Designing an antibody fragment against a winged helix regulator

The target is a winged helix family transcriptional regulator from Erysipelotrichaceae, possibly just one domain of the full protein.

Target sequence: MMTNYPSKSRYVALEGAIVYDSQTQTIRTPKTIVALTPSERRIVRRLVENQGEVVSREQLMLDLWNTSEYIGEGTLTTHISRLRRKLKRQIGCGLIQTVKGKGYKLPKR

The binder is an antibody Fv, made of a heavy and a light variable domain.

Starting design: VH: EVQLVQSGAEVKKPGASVKVSCKASGYTFTSNYMHWVRQAPGQGLEWMGRININSGDTNYAQKFQGRVTMTRDTSISTAYMELSRLRSDDTAVYYCARDGFYYWGQGTLVTVSS VL: QSVLTQPPSVSEAPRQRVTISCSGSSSNMGGDAIHWYQQLPGKAPKLLIYYNRFRSAGVSDRFSGSKSGTSASLAISGLQSEDEADYYCAADSESSPGLVFGGGTKLTVL

The predicted pose of the binder on its target:
């Protein structure tokens, strides 16, 4: 029987001195807490669950819109670009890397 | 500038209750948890509990379950910790701390004496 | 109560280096983040190091942290009289909504 209880640490180290708090679904330092919208939480959760590995555009679209059908590069790309800018503005680091032709990832630290 | 400003020192008799306030400024109060930590004279730090400011949901350390109540008033950006049925070993400095534990209040001394 | 063990006191001469240890069990340190706090007399704790090794904003690079297995260390180099304080390690547990504090270490600069 397959269990539905994921085992994961509350805090996941990201780039530099920044962490993801899985309990609150925030990206943070002790001084600065970045609140995420529902869409941003879905993106970040998927990337953190696969930290160090590329997550395909198709998987992220499935998470966001419950479809693997690629509607338009601008829609996902716009969400990623907006999230990067928000992270850069609020916590000093955009965190998310584009892997050309493949998708996106959060590097391991 | 983030600030957490606590109410002043209190002297209480055993059996009484105390309610310590923590007024927050400089950030979005409802987007964070507030924690309460105490320190008896000459002793270490002891976590008491937290409140989700947005929902009002709380988690208390088992030692304080049944005696502590944590609340907030979002209209004045203030968190509260109330400890009932005080006894002499509740004499301590009580701190509020914002989630992340970077920002702390200045502390409130509560003295319980007969 | 506290399951994180720190020496009660350490001392070292000015301009030297000191380490403060923090030991626990796999249930409270194996996968958990360790933080370090400085507390000057009469003051609230000040966060020095979080998530094992990152310096908090405004903290001198004389302070460093490390963690290996169930043991963590705070190192302070170039000791100054202002470093005399109590130092606490704390663990963030997956299963706990709060911190578990060590018993504290009093640092004296001789």
């Amino acid at each position: 029987m397959m269990t539905n209880y994921p085992s994961k640490s509350r805090y996941v180290a990201l780039e530099g001195a920044i962490v993801y708090d899985s309990q609150t679904q925030t990206i943070r330092t002790p001084k600065t807490i970045v609140a995420l919208t529902p869409s941003e939480r879905r993106i970040v959760r998927r990337l953190v669950e696969n930290q160090g590995e590329v997550v395909s555009r198709e998987q992220l679209m499935l998470d966001l819109w419950n479809t693997s059908e690629y509607i338009g590069e601008g829609t996902l790309t716009t969400h990623i670009s907006r999230l990067r800018r928000k992270l850069k503005r609020q916590i000093g680091c955009g965190l998310i890397q584009t892997v050309k032709g493949k998708g996106y990832k959060l590097p391991k630290r | 500038e983030v600030q957490l400003v606590q109410s002043g020192a209190e002297v209480k008799k055993p059996g009484a209750s105390v309610k310590v306030s923590c007024k927050a400024s400089g950030y979005t109060f409802t987007s964070n948890y507030m924690h309460w930590v105490r320190q008896a004279p000459g002793q270490g730090l002891e976590w008491m509990g937290r409140i989700n400011i947005n929902s009002g949901d709380t988690n208390y350390a088992q030692k304080f379950q049944g005696r502590v109540t944590m609340t907030r008033d979002t209209s004045i950006s203030t968190a509260y910790m109330e400890l009932s049925r005080l006894r002499s070993d509740d004499t301590a400095v009580y701190y509020c701390a914002r989630d992340g534990f970077y920002y702390w209040g200045q502390g409130t001394l509560v003295t319980v004496s007969s | 109560q506290s399951v994180l063990t720190q020496p009660p006191s350490v001392s070292e001469a000015p301009r030297q280096r000191v380490t403060i240890s923090c030991s626990g069990s796999s249930s409270n340190m194996g996968g958990d983040a360790i933080h370090w706090y400085q507390q000057l007399p009469g003051k609230a704790p000040k966060l020095l190091i979080y998530y094992n090794r990152f310096r908090s904003a405004g903290v001198s690079d004389r302070f460093s942290g490390s963690k290996s297995g169930t043991s963590a260390s705070l190192a302070i180099s170039g000791l100054q009289s202002e470093d005399e304080a109590d130092y606490y390690c704390a663990a963030d547990s997956e299963s706990s909504p709060g911190l578990v504090f060590g018993g504290g270490t009093k640092l004296t600069v001789l």

Residues are numbered sequentially along each chain, not by an antibody scheme. The site lies on the target's strands and the loops beside them. At the start, light-chain Tyr50 rests against target Ala17, and light-chain Tyr51 against target Tyr11 and Val19. Every structure and outcome here is computed, not measured. Each mutant is built from the running best and compared with it.

Q: What happens when heavy-chain Gly100 to Val and Tyr102 to Gly, both in CDR-H3, are combined with light-chain Tyr50 to Pro in the framework and Phe54 to Met in CDR-L2?

A: The mutant scores far below the starting design and has no reliable predicted placement. Light-chain Tyr50 had lain against target Ala17, while heavy-chain Gly100 only grazed target Pro30. Proline removes a contacting ring and restricts the backbone, but any of the four mutations could be responsible.

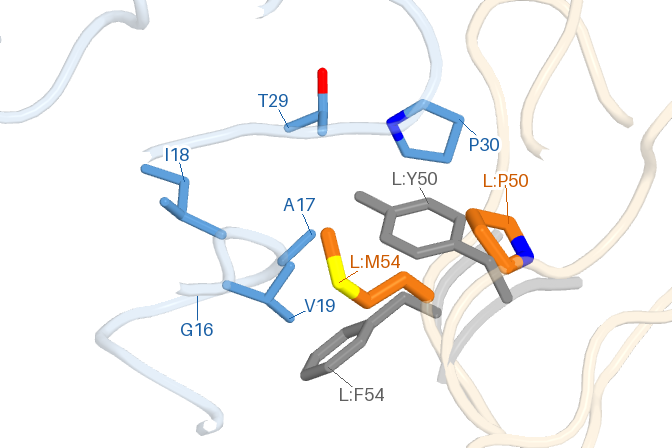
Light-chain Tyr50 to Pro and Phe54 to Met, overlaid on the earlier pose near target Ala17, Val19 and Pro30, with old side chains gray, new ones orange and target residues blue. Only one of the repeated predictions is pictured each time, with dashes for its possible hydrogen bonds; the text follows the consensus of the predictions, so the two can differ.

Q: How does the design fare with heavy-chain Asp99 to Gln in CDR-H3, plus light-chain Gly31 to Phe, Tyr50 to Lys and Ala57 to Lys?

A: This set is expected to hurt badly. The model cannot settle on a binding position. Lysine puts a charge where a ring met the methyl group of target Ala17, plausibly a poor match, although its effect cannot be separated from the others.

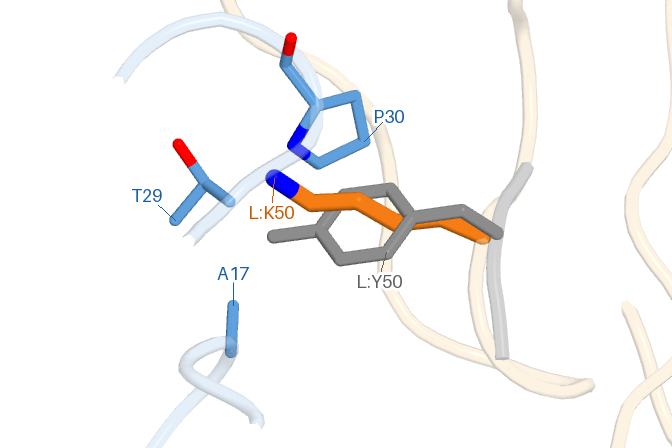
Light-chain Tyr50 to Lys, overlaid on the earlier pose beside target Ala17, Thr29 and Pro30.

Q: What about heavy-chain Arg98 to Trp with light-chain Gly31 to Glu and two CDR-L2 mutations, Tyr51 to Thr and Arg53 to Lys?

A: A much weaker binder is expected, with no dependable pose. Of these residues, only light-chain Tyr51 had steady contacts, with target Tyr11 and Val19. Threonine may be too small to cover that patch, though the other mutations could also disturb the loops.

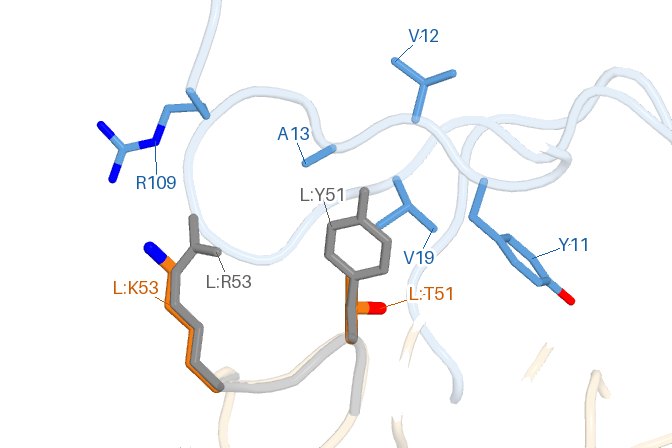
Light-chain Tyr51 to Thr and Arg53 to Lys, overlaid on the earlier pose near target Tyr11, Ala13 and Val19.

Q: Suppose heavy-chain Arg50 to Glu and Asp99 to Arg join light-chain Asp92 to Val and Glu94 to Asn in CDR-L3. What follows?

A: The mutant scores below the running best, and its placement is uncertain. Heavy-chain Asp99 had only brushed target Pro30, and light-chain Glu94 target Arg10. The set removes three acidic side chains and adds one, which may be unfavorable near a site with several basic residues.

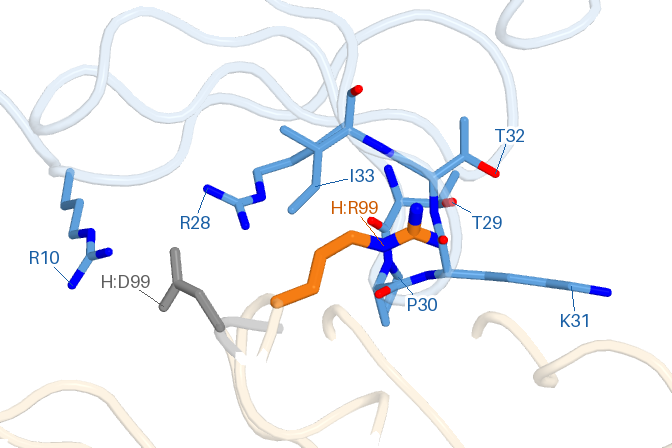
Heavy-chain Asp99 to Arg, overlaid on the earlier pose near target Arg28, Pro30 and Lys31.

Q: What does heavy-chain Asp99 to Phe do on its own?

A: It is expected to hurt severely. The aspartate scarcely reached target Pro30, yet with phenylalanine no convincing complex forms in the model. So faint a contact does not explain the loss; perhaps the loop has no room for the ring.

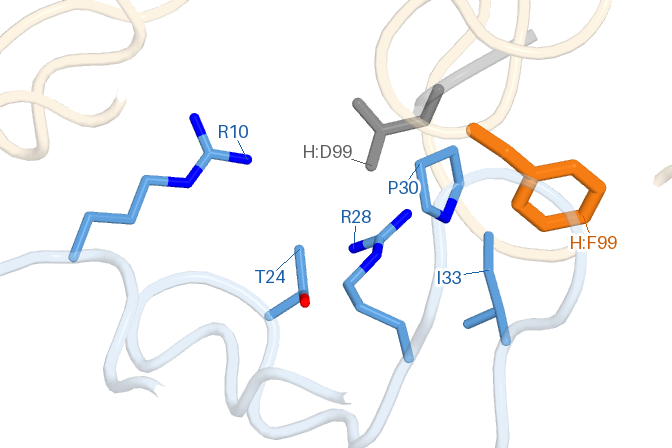
Heavy-chain Asp99 to Phe, overlaid on the earlier pose with target Arg28, Pro30 and Ile33.

Q: And light-chain Phe54 to Val, in CDR-L2?

A: The mutant scores about level with the running best and is not kept. Phenylalanine had no steady contact, whereas the smaller valine meets target Ala17 as the binder shifts position. A new nonpolar contact need not mean a better overall fit.

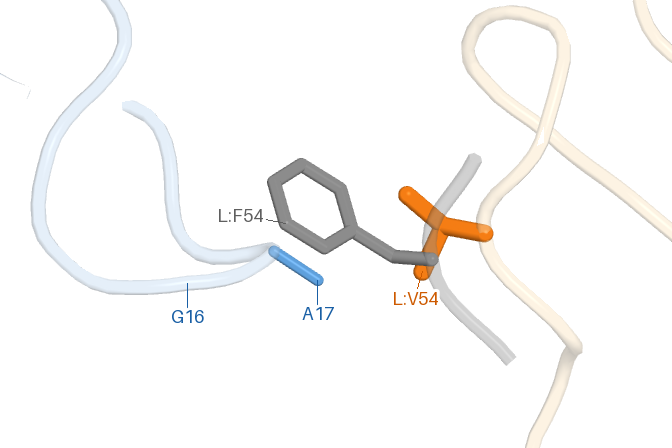
Light-chain Phe54 to Val beside target Gly16 and Ala17.

Q: How does heavy-chain Asp99 to Pro compare?

A: It is expected to make little difference, so aspartate stays. Proline lightly touches target Pro30, as aspartate did, and also brushes target Thr32. The negative charge therefore seems dispensable here, suggesting that size or shape was the trouble with phenylalanine.

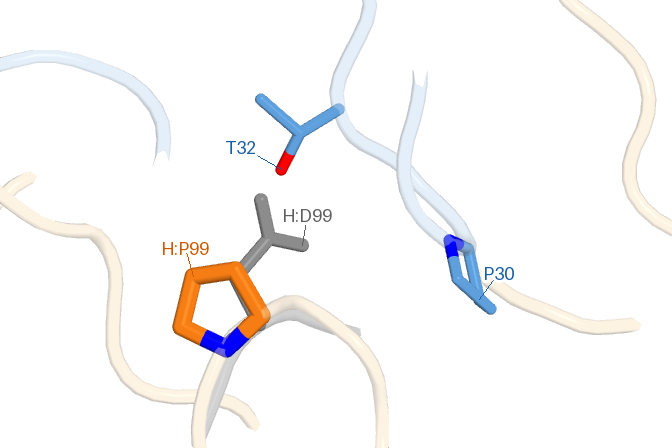
Heavy-chain Asp99 to Pro near target Pro30 and Thr32, with the old binder overlaid on the new pose.

Q: What comes of light-chain Tyr50 to His alone?

A: The result scores far below the running best. Tyrosine lay against target Ala17, but with histidine the binder has no trustworthy placement. Histidine is also aromatic, so its smaller, more polar ring probably suits this nonpolar spot poorly.

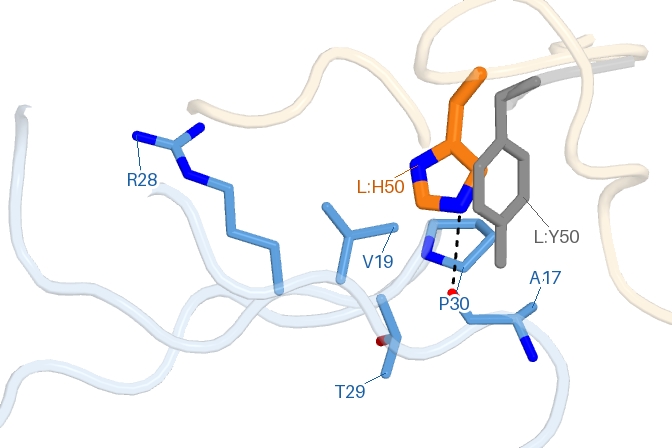
Light-chain Tyr50 to His near target Ala17, Val19 and Pro30.

Q: Next door, what is the effect of light-chain Tyr51 to Phe?

A: This mutant is expected to be a stronger binder, and it becomes the running best. The ring sits against target Tyr11 and Val19 both before and after. Only the hydroxyl is gone, which suggests that the patch wants the ring without a polar group that is costly to bury.

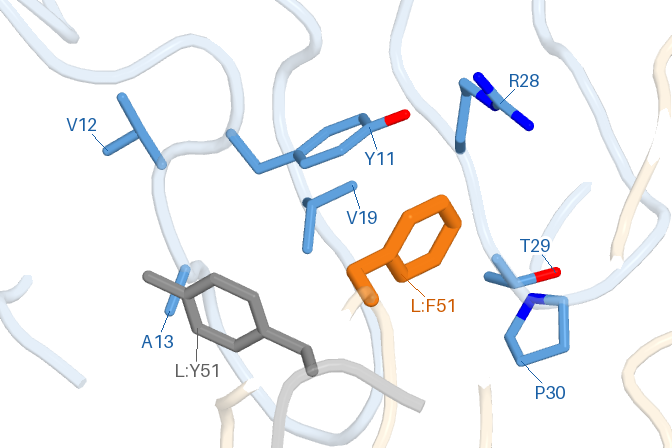
Light-chain Tyr51 to Phe among target Tyr11, Val19 and Pro30.

Q: With Phe51 in the light chain, what happens on adding heavy-chain Phe101 to Leu and light-chain Arg53 to His, Phe54 to Met and Ser93 to Ala?

A: Together they are expected to hurt greatly. None of the four original residues held a steady contact, yet the mutant has no reliable pose. The contacts leave this unexplained, though such residues may support the shape of their loops.

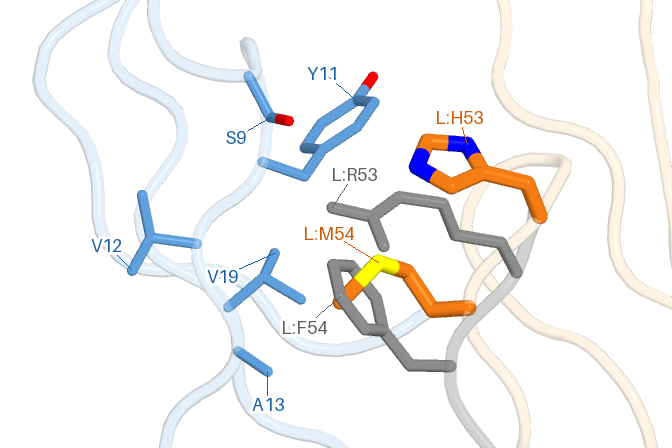
Light-chain Phe54 to Met and Arg53 to His near target Ser9, Tyr11 and Ala13.

Q: What does heavy-chain Ser31 to Phe, in CDR-H1, bring?

A: It scores about the same as the running best and is not carried forward. Serine had no steady partner, while phenylalanine reaches target Arg89 in a helix. Elsewhere, light-chain Asp92 comes against target Pro30. Rings can lie well along arginine side chains, but these additions bring no clear predicted gain.

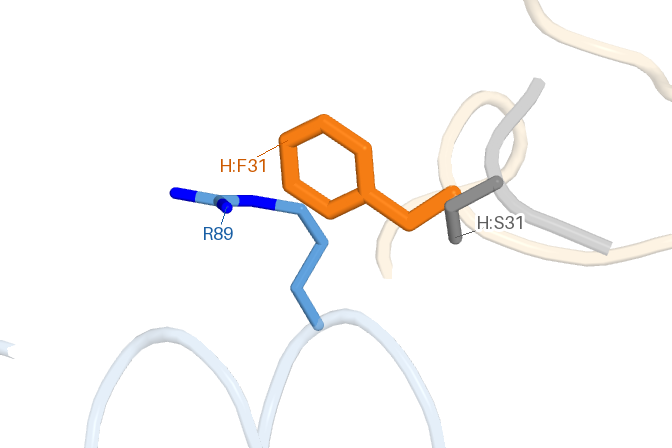
Heavy-chain Ser31 to Phe beside target Arg89.

Q: Consider four light-chain mutations: His35 to Ile, Phe54 to Trp, Arg55 to Tyr and Leu99 to Glu. How do they fare?

A: The mutant is expected to be a far weaker binder. The pose shifts and the new tryptophan just grazes target Ala17, while the other three positions lack steady contacts before and after. The contacts do not single out a cause.

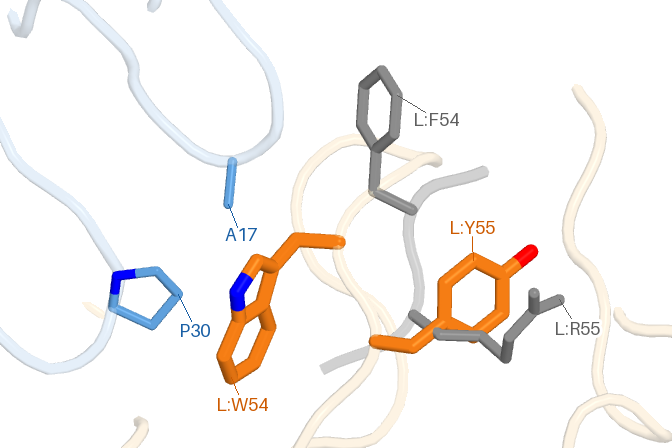
Light-chain Phe54 to Trp and Arg55 to Tyr near target Ala17 and Pro30, with the old binder overlaid on the new pose.

Q: What is the outcome of light-chain Tyr50 to Trp?

A: It scores far below the running best. Tyrosine by now touches both target Ala17 and Pro30, and with tryptophan the model finds no dependable arrangement. The double ring may be too bulky for that space.

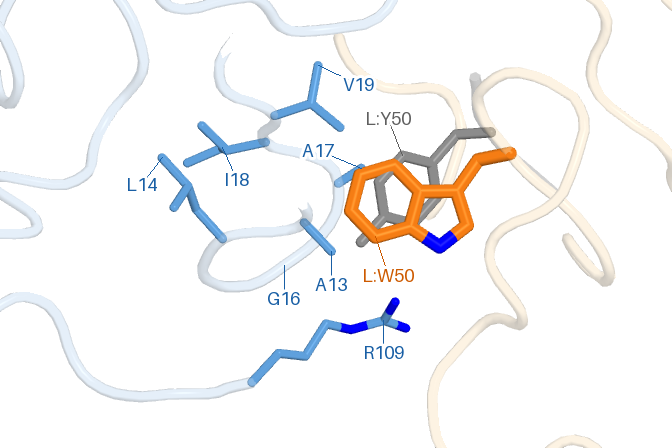
Light-chain Tyr50 to Trp near target Ala13, Ala17 and Val19.

Q: What about light-chain Asp92 to Leu by itself, in CDR-L3?

A: This mutation is expected to hurt a great deal, leaving the placement uncertain. Aspartate has no steady target contact in the running best, so no lost contact accounts for it. Leucine is only somewhat larger but nonpolar, hinting that charge or hydrogen bonding matters in this loop.

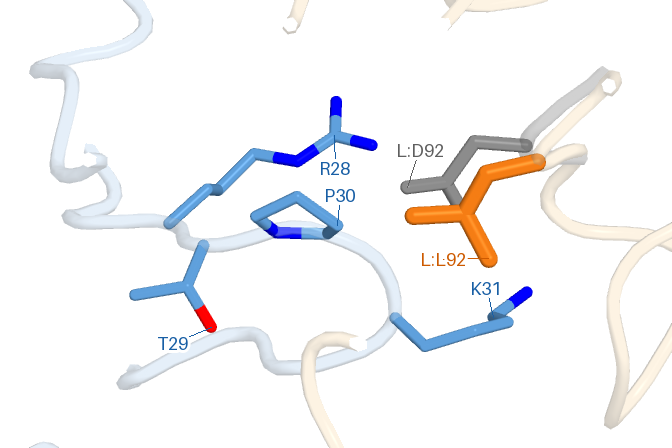
Light-chain Asp92 to Leu, overlaid on the earlier pose near target Arg28, Pro30 and Lys31.

Q: How does light-chain Tyr50 to Phe turn out?

A: It is expected to help, and it joins light-chain Phe51 in the new running best. The ring keeps target Ala17 and trades target Pro30 for Val19, while heavy-chain Ser31 gains contact with target Arg89. The position appears to want a nonpolar, six-membered ring. That reading fits the results with histidine and tryptophan, and the sets containing proline and lysine.

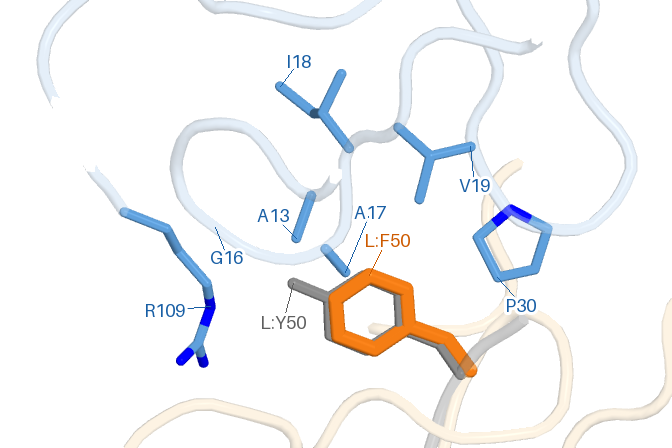
Light-chain Tyr50 to Phe near target Ala17, Val19, Pro30 and Arg109.

Q: What follows from heavy-chain Ser31 to Asp together with light-chain Asn52 to Ile, Asp92 to Gln and Ser93 to Gln?

A: The combination scores far below the running best and has no reliable pose. In the running best, light-chain Asp92 forms a salt bridge with target Lys31 and a hydrogen bond to its backbone, and the backbone of light-chain Ser93 bonds to the same lysine. Heavy-chain Ser31 hydrogen-bonds to the backbone of target Arg89, and light-chain Asn52 brushes target Tyr11. Neutral glutamine cannot form the salt bridge, a plausible cause that this mutant does not isolate.

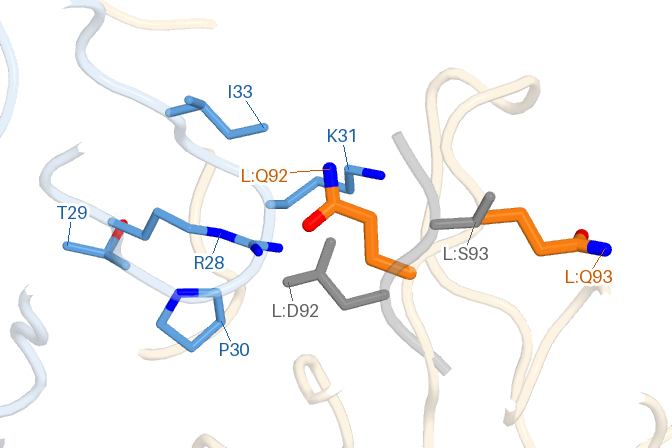
Light-chain Asp92 to Gln and Ser93 to Gln, overlaid on the earlier pose near target Pro30, Lys31 and Ile33.

Q: What happens with heavy-chain Ile53 to Leu and Tyr102 to Phe, plus light-chain Glu94 to Asp and Leu99 to Met?

A: A stronger binder is expected, and all four mutations enter the running best. Light-chain Asp94 keeps the glutamate's contact with target Ile33 and adds a salt bridge to target Arg28, though it also sits near the like charge of target Asp21. Light-chain Met99 lies against target Lys31, as leucine did. Heavy-chain position 53 still has no steady contact, and heavy-chain position 102 gives up a faint one with target Ala17.

Elsewhere, heavy-chain His35 and the backbone of light-chain Gly98 engage target Lys31, light-chain Asp92 meets target Pro30, and heavy-chain Asp99 loses a hydrogen bond to target Thr32. The new salt bridge and closer enclosure of the lysine may explain the gain, but no single mutation can take the credit.

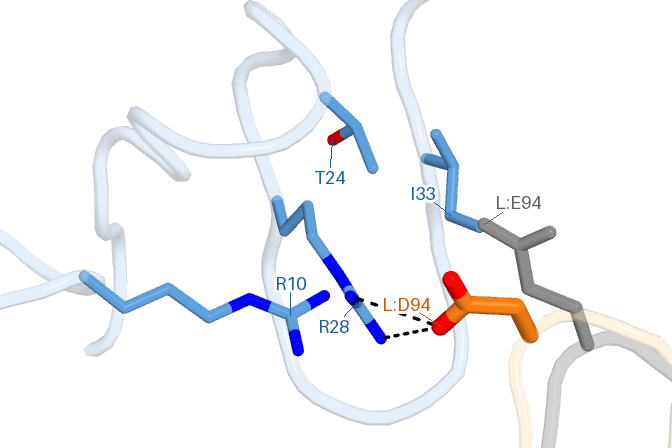
Light-chain Glu94 to Asp near target Arg10, Arg28 and Ile33.

That mutant is the best design overall. It scores far above the start and has a confidently predicted interface. It carries light-chain Tyr50 to Phe, Tyr51 to Phe, Glu94 to Asp and Leu99 to Met, with heavy-chain Ile53 to Leu and Tyr102 to Phe.

Final design: VH: EVQLVQSGAEVKKPGASVKVSCKASGYTFTSNYMHWVRQAPGQGLEWMGRINLNSGDTNYAQKFQGRVTMTRDTSISTAYMELSRLRSDDTAVYYCARDGFFYWGQGTLVTVSS VL: QSVLTQPPSVSEAPRQRVTISCSGSSSNMGGDAIHWYQQLPGKAPKLLIFFNRFRSAGVSDRFSGSKSGTSASLAISGLQSEDEADYYCAADSDSSPGMVFGGGTKLTVL

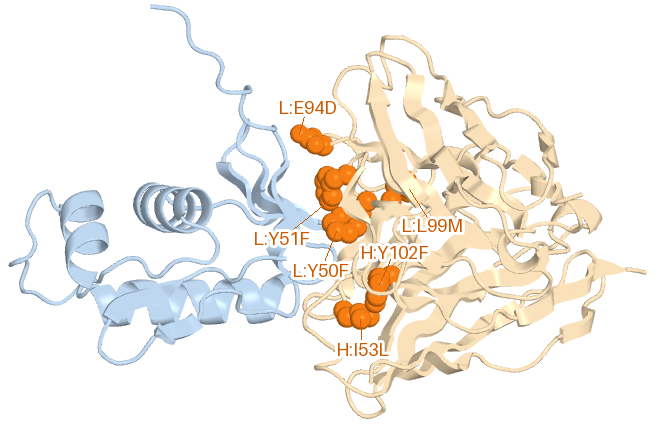
The final complex, with the target pale blue, the binder pale orange and the side chains that differ from the start as orange spheres.

What does this target want from a binder? The predictions favor nonpolar rings over target Tyr11, Ala17 and Val19. Phenylalanine at light-chain positions 50 and 51 has the clearest support, since each helped as a single mutation. Light-chain Phe54 extends that cover in the final model, although valine was tolerated there earlier.

The predictions also favor acidic CDR-L3 side chains facing the target's basic residues: light-chain Asp92 at target Lys31 and, with less direct evidence, light-chain Asp94 at target Arg28. Backbone groups of that loop hydrogen-bond to the lysine, while light-chain Met99 and heavy-chain His35 and Phe101 surround it. Heavy-chain Ser31 is enough to reach target Arg89.

The predictions argue against a more polar or bulkier ring at light-chain position 50, loss of the acid at light-chain position 92, and a large side chain at heavy-chain position 99, even where the original residue seems hardly to touch the target.